Side-chain substitutions in a nanobody against a bacterial putative pterin-4-alpha-carbinolamine dehydratase

The nanobody covered a surface of this putative dehydratase formed by two helical segments, the adjoining strands and their connecting loops. Aromatic and aliphatic side chains made up much of the patch, with arginines along its margins. All structures and binding effects described here were computed, and experiments would be needed to confirm them.

Target sequence: MTTADELRARHCTPQTQALPEARVAALLALLDGWQREGKAIVRTFSFPYYAATLGFVNRIAPMIHEQDHHPELTVTYNRCTVRYWTHSVDGGQGGLSENDFICAARIDALYREAL

Starting nanobody sequence: QVQLQESGGGLVQPGGSLRLSCAASGRTDSEYDMSWFRQAPGKEREFVATAHWDDRDTFYADSVQGRFTVSRDNAKNTVYLQMNSLKPEDTAVYYCAIHDRKSWTFEPLYWGQGTQVTVSS

Co-folded model of the target and the binder:
């Protein structure tokens, strides 16, 4: 019943336990273009020129700051790769929390709204 | 002010080729980059390829790298997309777009109306 719209409306909160694998699969199925990579989820966004790529970073930065949940961003001339995971779960072993999926859904919406 | 008209779409078998064209008319003979985007059914619109006006550098999305070639004819204000080794996942409406390289947004200045490409047996 959870939709991507409902997911992106949630707010990040402190997390201590990594999500069960069944929950990860369910949340990932709500997103398009995101892939599991180890303990993280990743999506690469492509652009026609460098200022547009940085413009995407500038567009998502306020959301990242407000949610206080930070991705790894890799920026090239025409690509921005967004990698989310939560280092604090499972006693610092790290993994995926609901926060990773909330922020992924919010980034997708910000990208879609521009195009 | 600026109008973009795509052409060359159609039905093609997997492994086939198509060449799309997009002519710009109106007041854009200036230093703008021209690019292609596509939107598959049920998916978001996504970047495909771009051709820069000045040095004709080209950039491609990973999914089309090595199969698609973008080029432009500045005298005709026209951009082309040569699509080779087409796959069913290339099925989409293809849009032409113009960018102001000074812009810090990733939203194009102008969009074309789109041309349908269908890759199926």

Residues were numbered sequentially along each chain, not by an antibody scheme. Each step altered the nanobody and was compared with the working design, the best obtained up to that point.

In step 1, p.Phe106Tyr + p.Glu107Gln was predicted to leave binding about the same and was not kept. In CDR3, Phe106 lay against a largely hydrophobic patch that included target Phe47, Phe56, Tyr111 and Leu115. Tyrosine added a hydrogen bond to the target's Tyr111 backbone but lost contact with target Gly55 and Arg59, possibly an even trade. Residue 107 stayed peripheral.

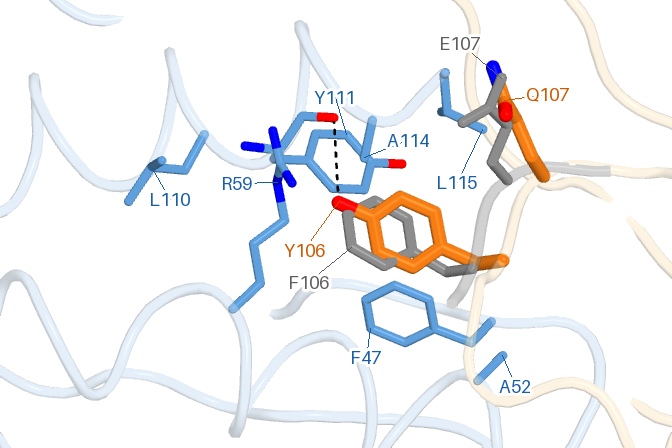
The p.Phe106Tyr + p.Glu107Gln substitutions near target Phe47, Tyr111 and Leu115, with old side chains in gray, new ones in orange and target residues in blue. Throughout, dashed lines are the polar contacts of just the one model drawn; the description keeps to bonds found in a majority of the models.

Step 2, p.Asp100Glu + p.Phe106Ser, was predicted to diminish binding greatly. The variant could not be placed reliably on the target. Small, polar serine probably could not replace phenylalanine's broad packing, although lengthening Asp100, whose backbone hydrogen-bonded to target Tyr49, may have contributed.

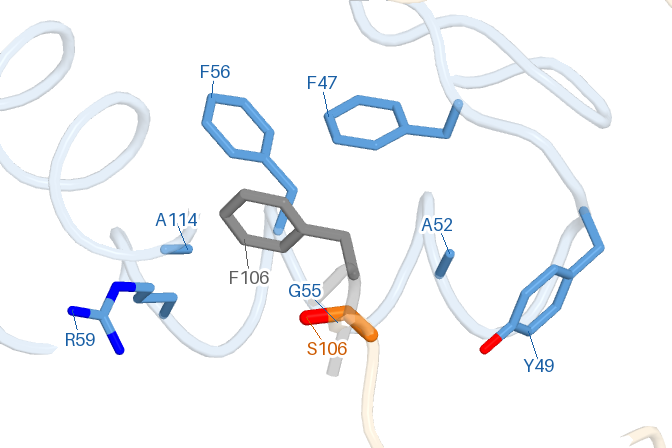
The p.Phe106Ser substitution, overlaid on the earlier pose, near target Phe47, Phe56 and Arg59.

The pair p.Phe59Val + p.Phe106Trp, in step 3, was predicted to boost binding and gave the new working design. Trp106 retained most of the phenylalanine's contacts, including target Arg59, and hydrogen-bonded to the target's Tyr111 backbone. In CDR2, Val59 still rested against target Tyr77 and Asn78. Nanobody Arg101 gained a hydrogen bond to Tyr77, while nanobody His52 lost some contacts. A large ring with a hydrogen-bond donor plausibly suited position 106, but neither substitution was tested alone.

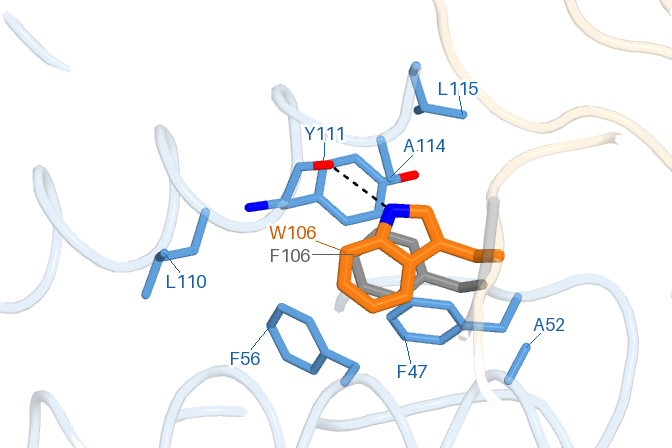
The p.Phe106Trp substitution near target Phe47, Phe56, Tyr111 and Leu115.

Step 4 introduced p.Trp104Thr, which was expected to hurt binding. Trp104, in CDR3, had covered Ala51 and Leu54 on a target helix. Threonine only grazed that helix and no longer reached Leu54, suggesting that the position needed a large nonpolar surface.

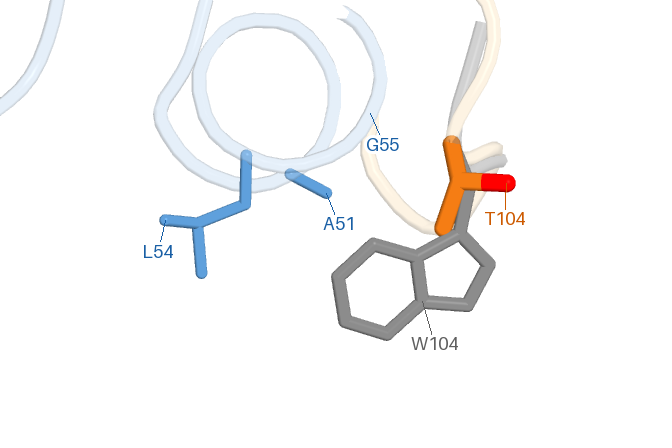
The p.Trp104Thr substitution beside target Ala51, Leu54 and Gly55.

In step 5, p.Asp100Phe + p.Trp106Tyr was predicted to diminish binding sharply, and no dependable pose emerged. Tyrosine at 106 had been tolerated in step 1, so suspicion fell mainly on Phe100, whose bulk may have distorted the loop beside target Tyr49.

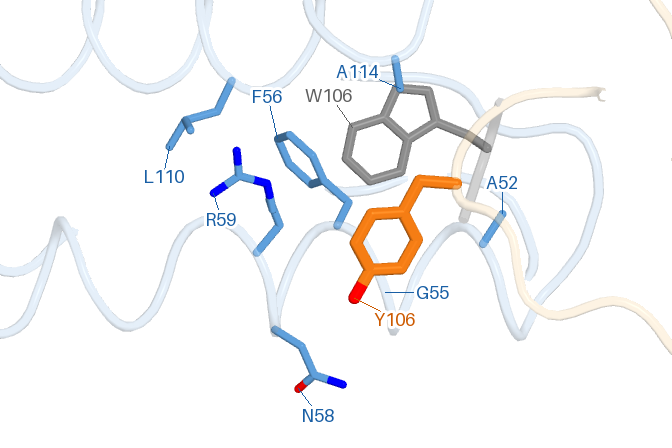
The p.Trp106Tyr substitution, overlaid on the earlier pose, near target Phe56, Arg59 and Ala114.

The single substitution p.His99Val, in step 6, was expected to hurt binding severely. His99, early in CDR3, had rested against target Pro48 and Tyr49, whereas the variant's position on the target was uncertain. Short, branched valine presumably could not reproduce the fit of a flat, polar ring.

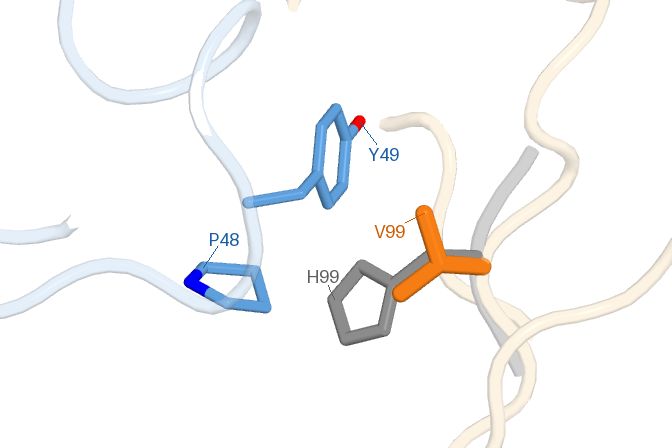
The p.His99Val substitution, overlaid on the earlier pose, beside target Pro48 and Tyr49.

Step 7 combined p.Ser103Met + p.Pro108Val and was predicted to diminish binding. Met103 preserved the CDR3 backbone hydrogen bond to target Tyr49, but Val108 lost proline's light contact with target Ala114 and Leu115. The nanobody's framework Trp111 also came away from Leu115. Removing the rigid proline may have loosened this end of the loop.

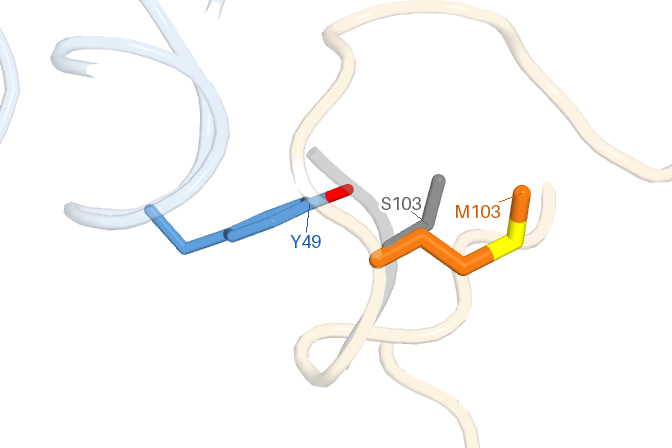
The p.Ser103Met substitution beside target Tyr49.

For p.His99Trp + p.Thr105Phe, in step 8, binding was predicted to diminish greatly. Trp99 still lay against target Pro48 and Tyr49, but the backbone hydrogen bonds to Tyr49 from nanobody residues 103 and 105 both disappeared. Phe105 merely brushed target Ala52. One or both larger rings probably pushed CDR3 out of alignment.

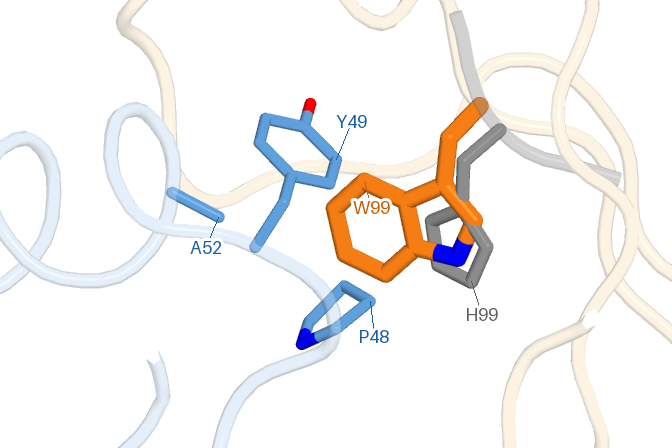
The p.His99Trp substitution near target Pro48, Tyr49 and Ala52.

Step 9, p.Ser103Arg + p.Pro108Asp, was expected to hurt binding substantially. Arg103 maintained the backbone bond to target Tyr49, while Asp108 made no stable contact. Nanobody Glu107 gained a salt bridge to target Arg59, but the nanobody's Trp104 lost target Ala51 and its Arg101 lost target Tyr77. The loop appeared to have shifted, as it may have in step 7.

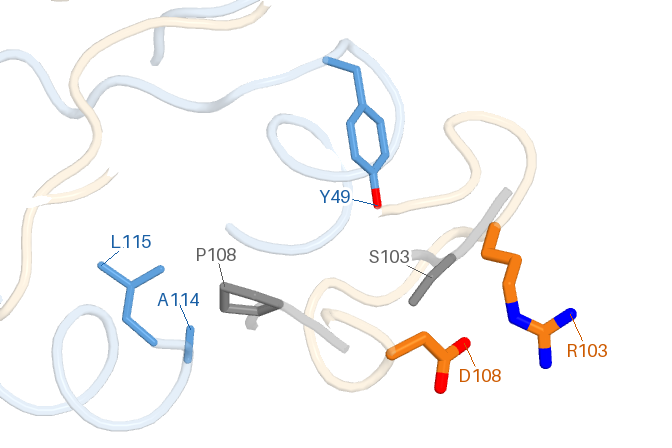
The p.Ser103Arg + p.Pro108Asp substitutions near target Tyr49, Ala114 and Leu115.

In step 10, p.Ser103Arg alone was predicted to boost binding and was carried forward. Arginine made the same backbone bond to target Tyr49 as serine, so the contacts did not explain the gain. The comparison did implicate p.Pro108Asp in the preceding loss.

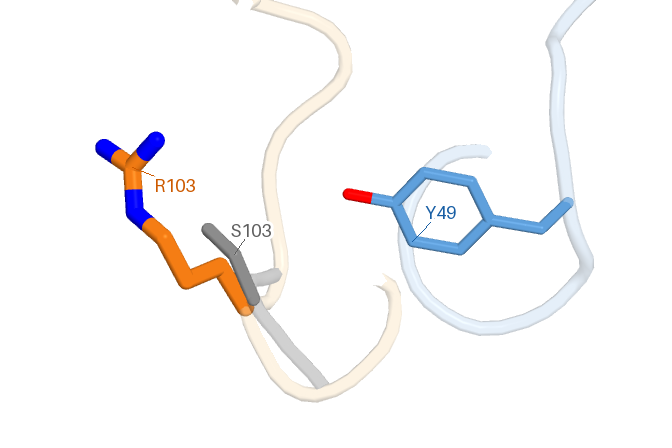
The p.Ser103Arg substitution beside target Tyr49.

Step 11 tested p.Asp33Glu in CDR1, which was expected to have little effect and was not adopted. Asp33 had only skimmed target Tyr49, and glutamate made no lasting contact. Nanobody Arg101 lost its hydrogen bond to target Tyr77, suggesting that this bond was dispensable.

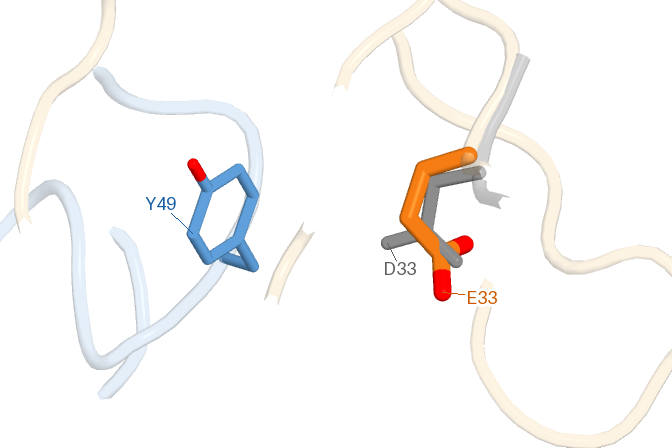
The p.Asp33Glu substitution near target Tyr49.

With p.Asp100Ser + p.Trp104Pro, step 12 was predicted to diminish binding. Ser100 kept the backbone bond to target Tyr49, but Pro104 gave up tryptophan's packing against target Ala51 and Leu54. This resembled step 4 and again pointed to lost helix coverage, although a cost from serine could not be excluded.

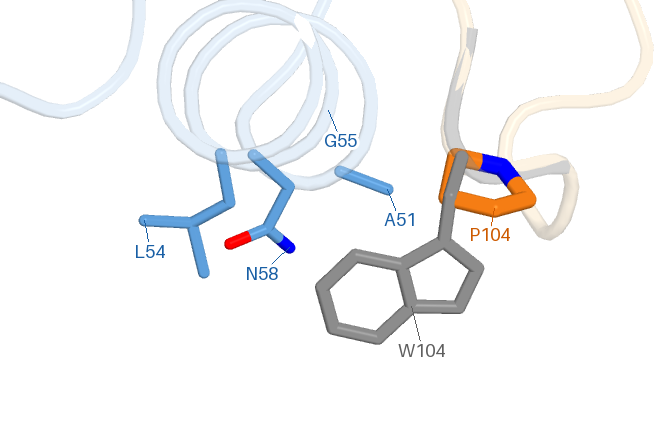
The p.Trp104Pro substitution near target Ala51, Leu54 and Gly55.

In step 13, p.Asp100Gly + p.Arg101Ile was expected to hurt binding heavily. Both original residues had engaged target Tyr49, and Arg101 had also bonded to target Tyr77. The variant had no well-defined placement. Flexible glycine beside branched isoleucine may have disrupted the loop's shape.

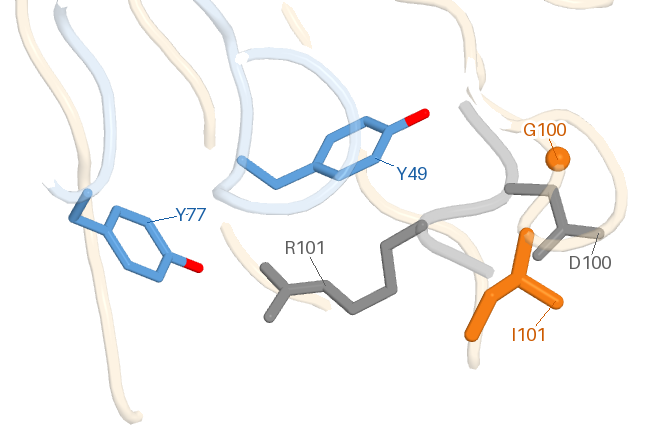
The p.Asp100Gly + p.Arg101Ile substitutions, overlaid on the earlier pose, near target Tyr49 and Tyr77.

Step 14, p.Thr58Gly + p.Trp104Phe, was expected to help binding and became the working design. Unlike threonine or proline, Phe104 preserved the packing on target Ala51 and Leu54. Residue 58 had no consistent target contact before or after, but nearby in CDR2, Thr50 gained a hydrogen bond to the target's Pro48 backbone, and His52 replaced Arg101 in bonding to target Tyr77. Glycine may have let CDR2 settle closer, though the two contributions were not separated.

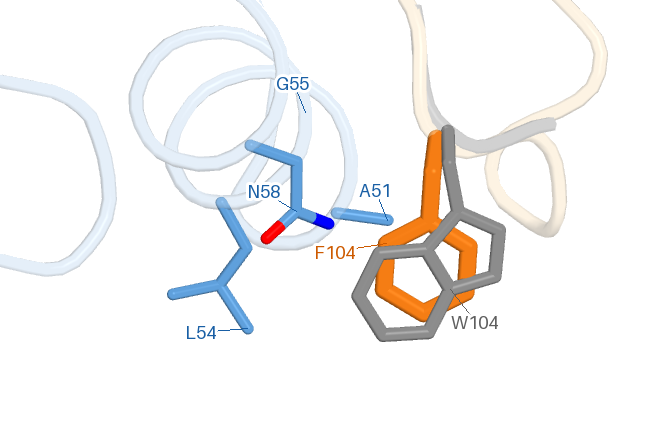
The p.Trp104Phe substitution near target Ala51, Leu54 and Gly55.

The pair p.Arg56Leu + p.Arg101Leu, in step 15, was predicted to diminish binding. Leu56, in CDR2, lost a marginal contact with target Tyr77, while Leu101 packed against target Tyr49 as arginine had. These small differences did not clearly account for the result.

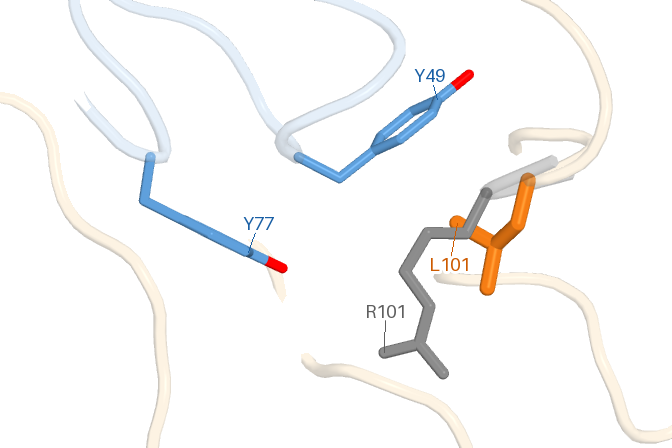
The p.Arg101Leu substitution near target Tyr49 and Tyr77.

In step 16, p.Thr50Leu + p.Arg103Trp was predicted to diminish binding markedly, with no reliable complex obtained. Thr50 had both packed against and hydrogen-bonded to target Pro48, and leucine was larger and lacked a hydroxyl. Tryptophan might also have crowded the backbone bond from residue 103 to target Tyr49.

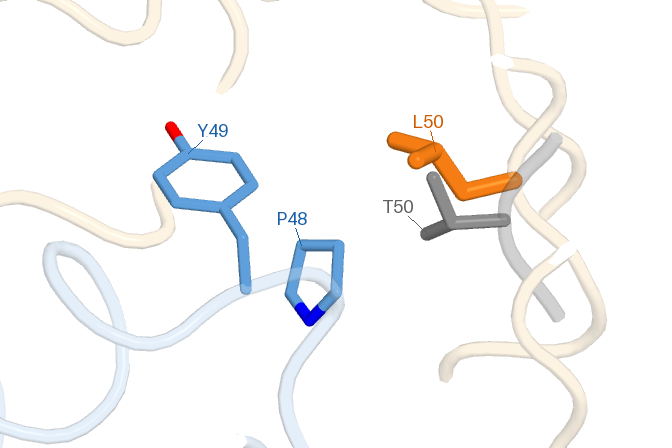
The p.Thr50Leu substitution, overlaid on the earlier pose, beside target Pro48 and Tyr49.

The best design overall came from step 14 and carried p.Thr58Gly + p.Phe59Val + p.Ser103Arg + p.Trp104Phe + p.Phe106Trp. It was predicted to bind far better than the starting nanobody, with a confidently modelled interface.

Final nanobody sequence: QVQLQESGGGLVQPGGSLRLSCAASGRTDSEYDMSWFRQAPGKEREFVATAHWDDRDGVYADSVQGRFTVSRDNAKNTVYLQMNSLKPEDTAVYYCAIHDRKRFTWEPLYWGQGTQVTVSS

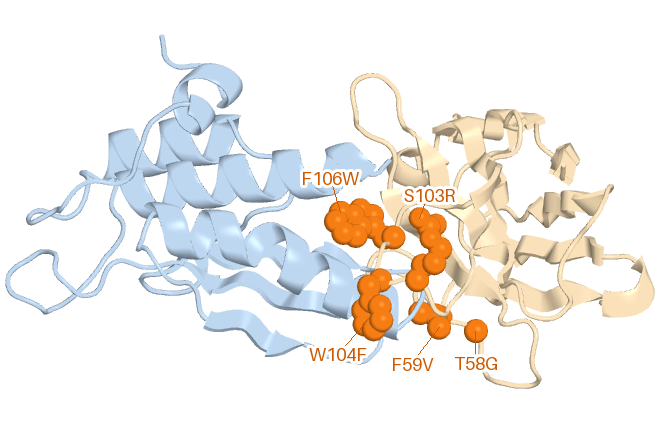
The whole final complex, with the target in pale blue, the nanobody in pale orange and side chains differing from the start as orange spheres.

Taken together, the predictions favored aromatic side chains at two nanobody positions: tryptophan at 106, spanning the hydrophobic patch and bonding to the target's Tyr111 backbone, and phenylalanine or tryptophan at 104, covering target Ala51 and Leu54. They also favored a CDR3 shape that presented the backbones of residues 100, 103 and 105 to target Tyr49, with His99, Asp100, Arg101, Thr105 and Pro108 retained and arginine at 103.

In CDR2, the preferred design used Thr50 against target Pro48, His52 and Val59 against target Tyr77, and glycine at 58. Its framework Lys43, Glu44 and Asp62 formed salt bridges with target Asp32, Arg112 and Arg79, respectively, but were never varied. The predictions argued against small side chains at 104 or 106, replacement of His99 or Pro108, and added bulk at 50, 100 or 105, although most of these warnings came from paired substitutions.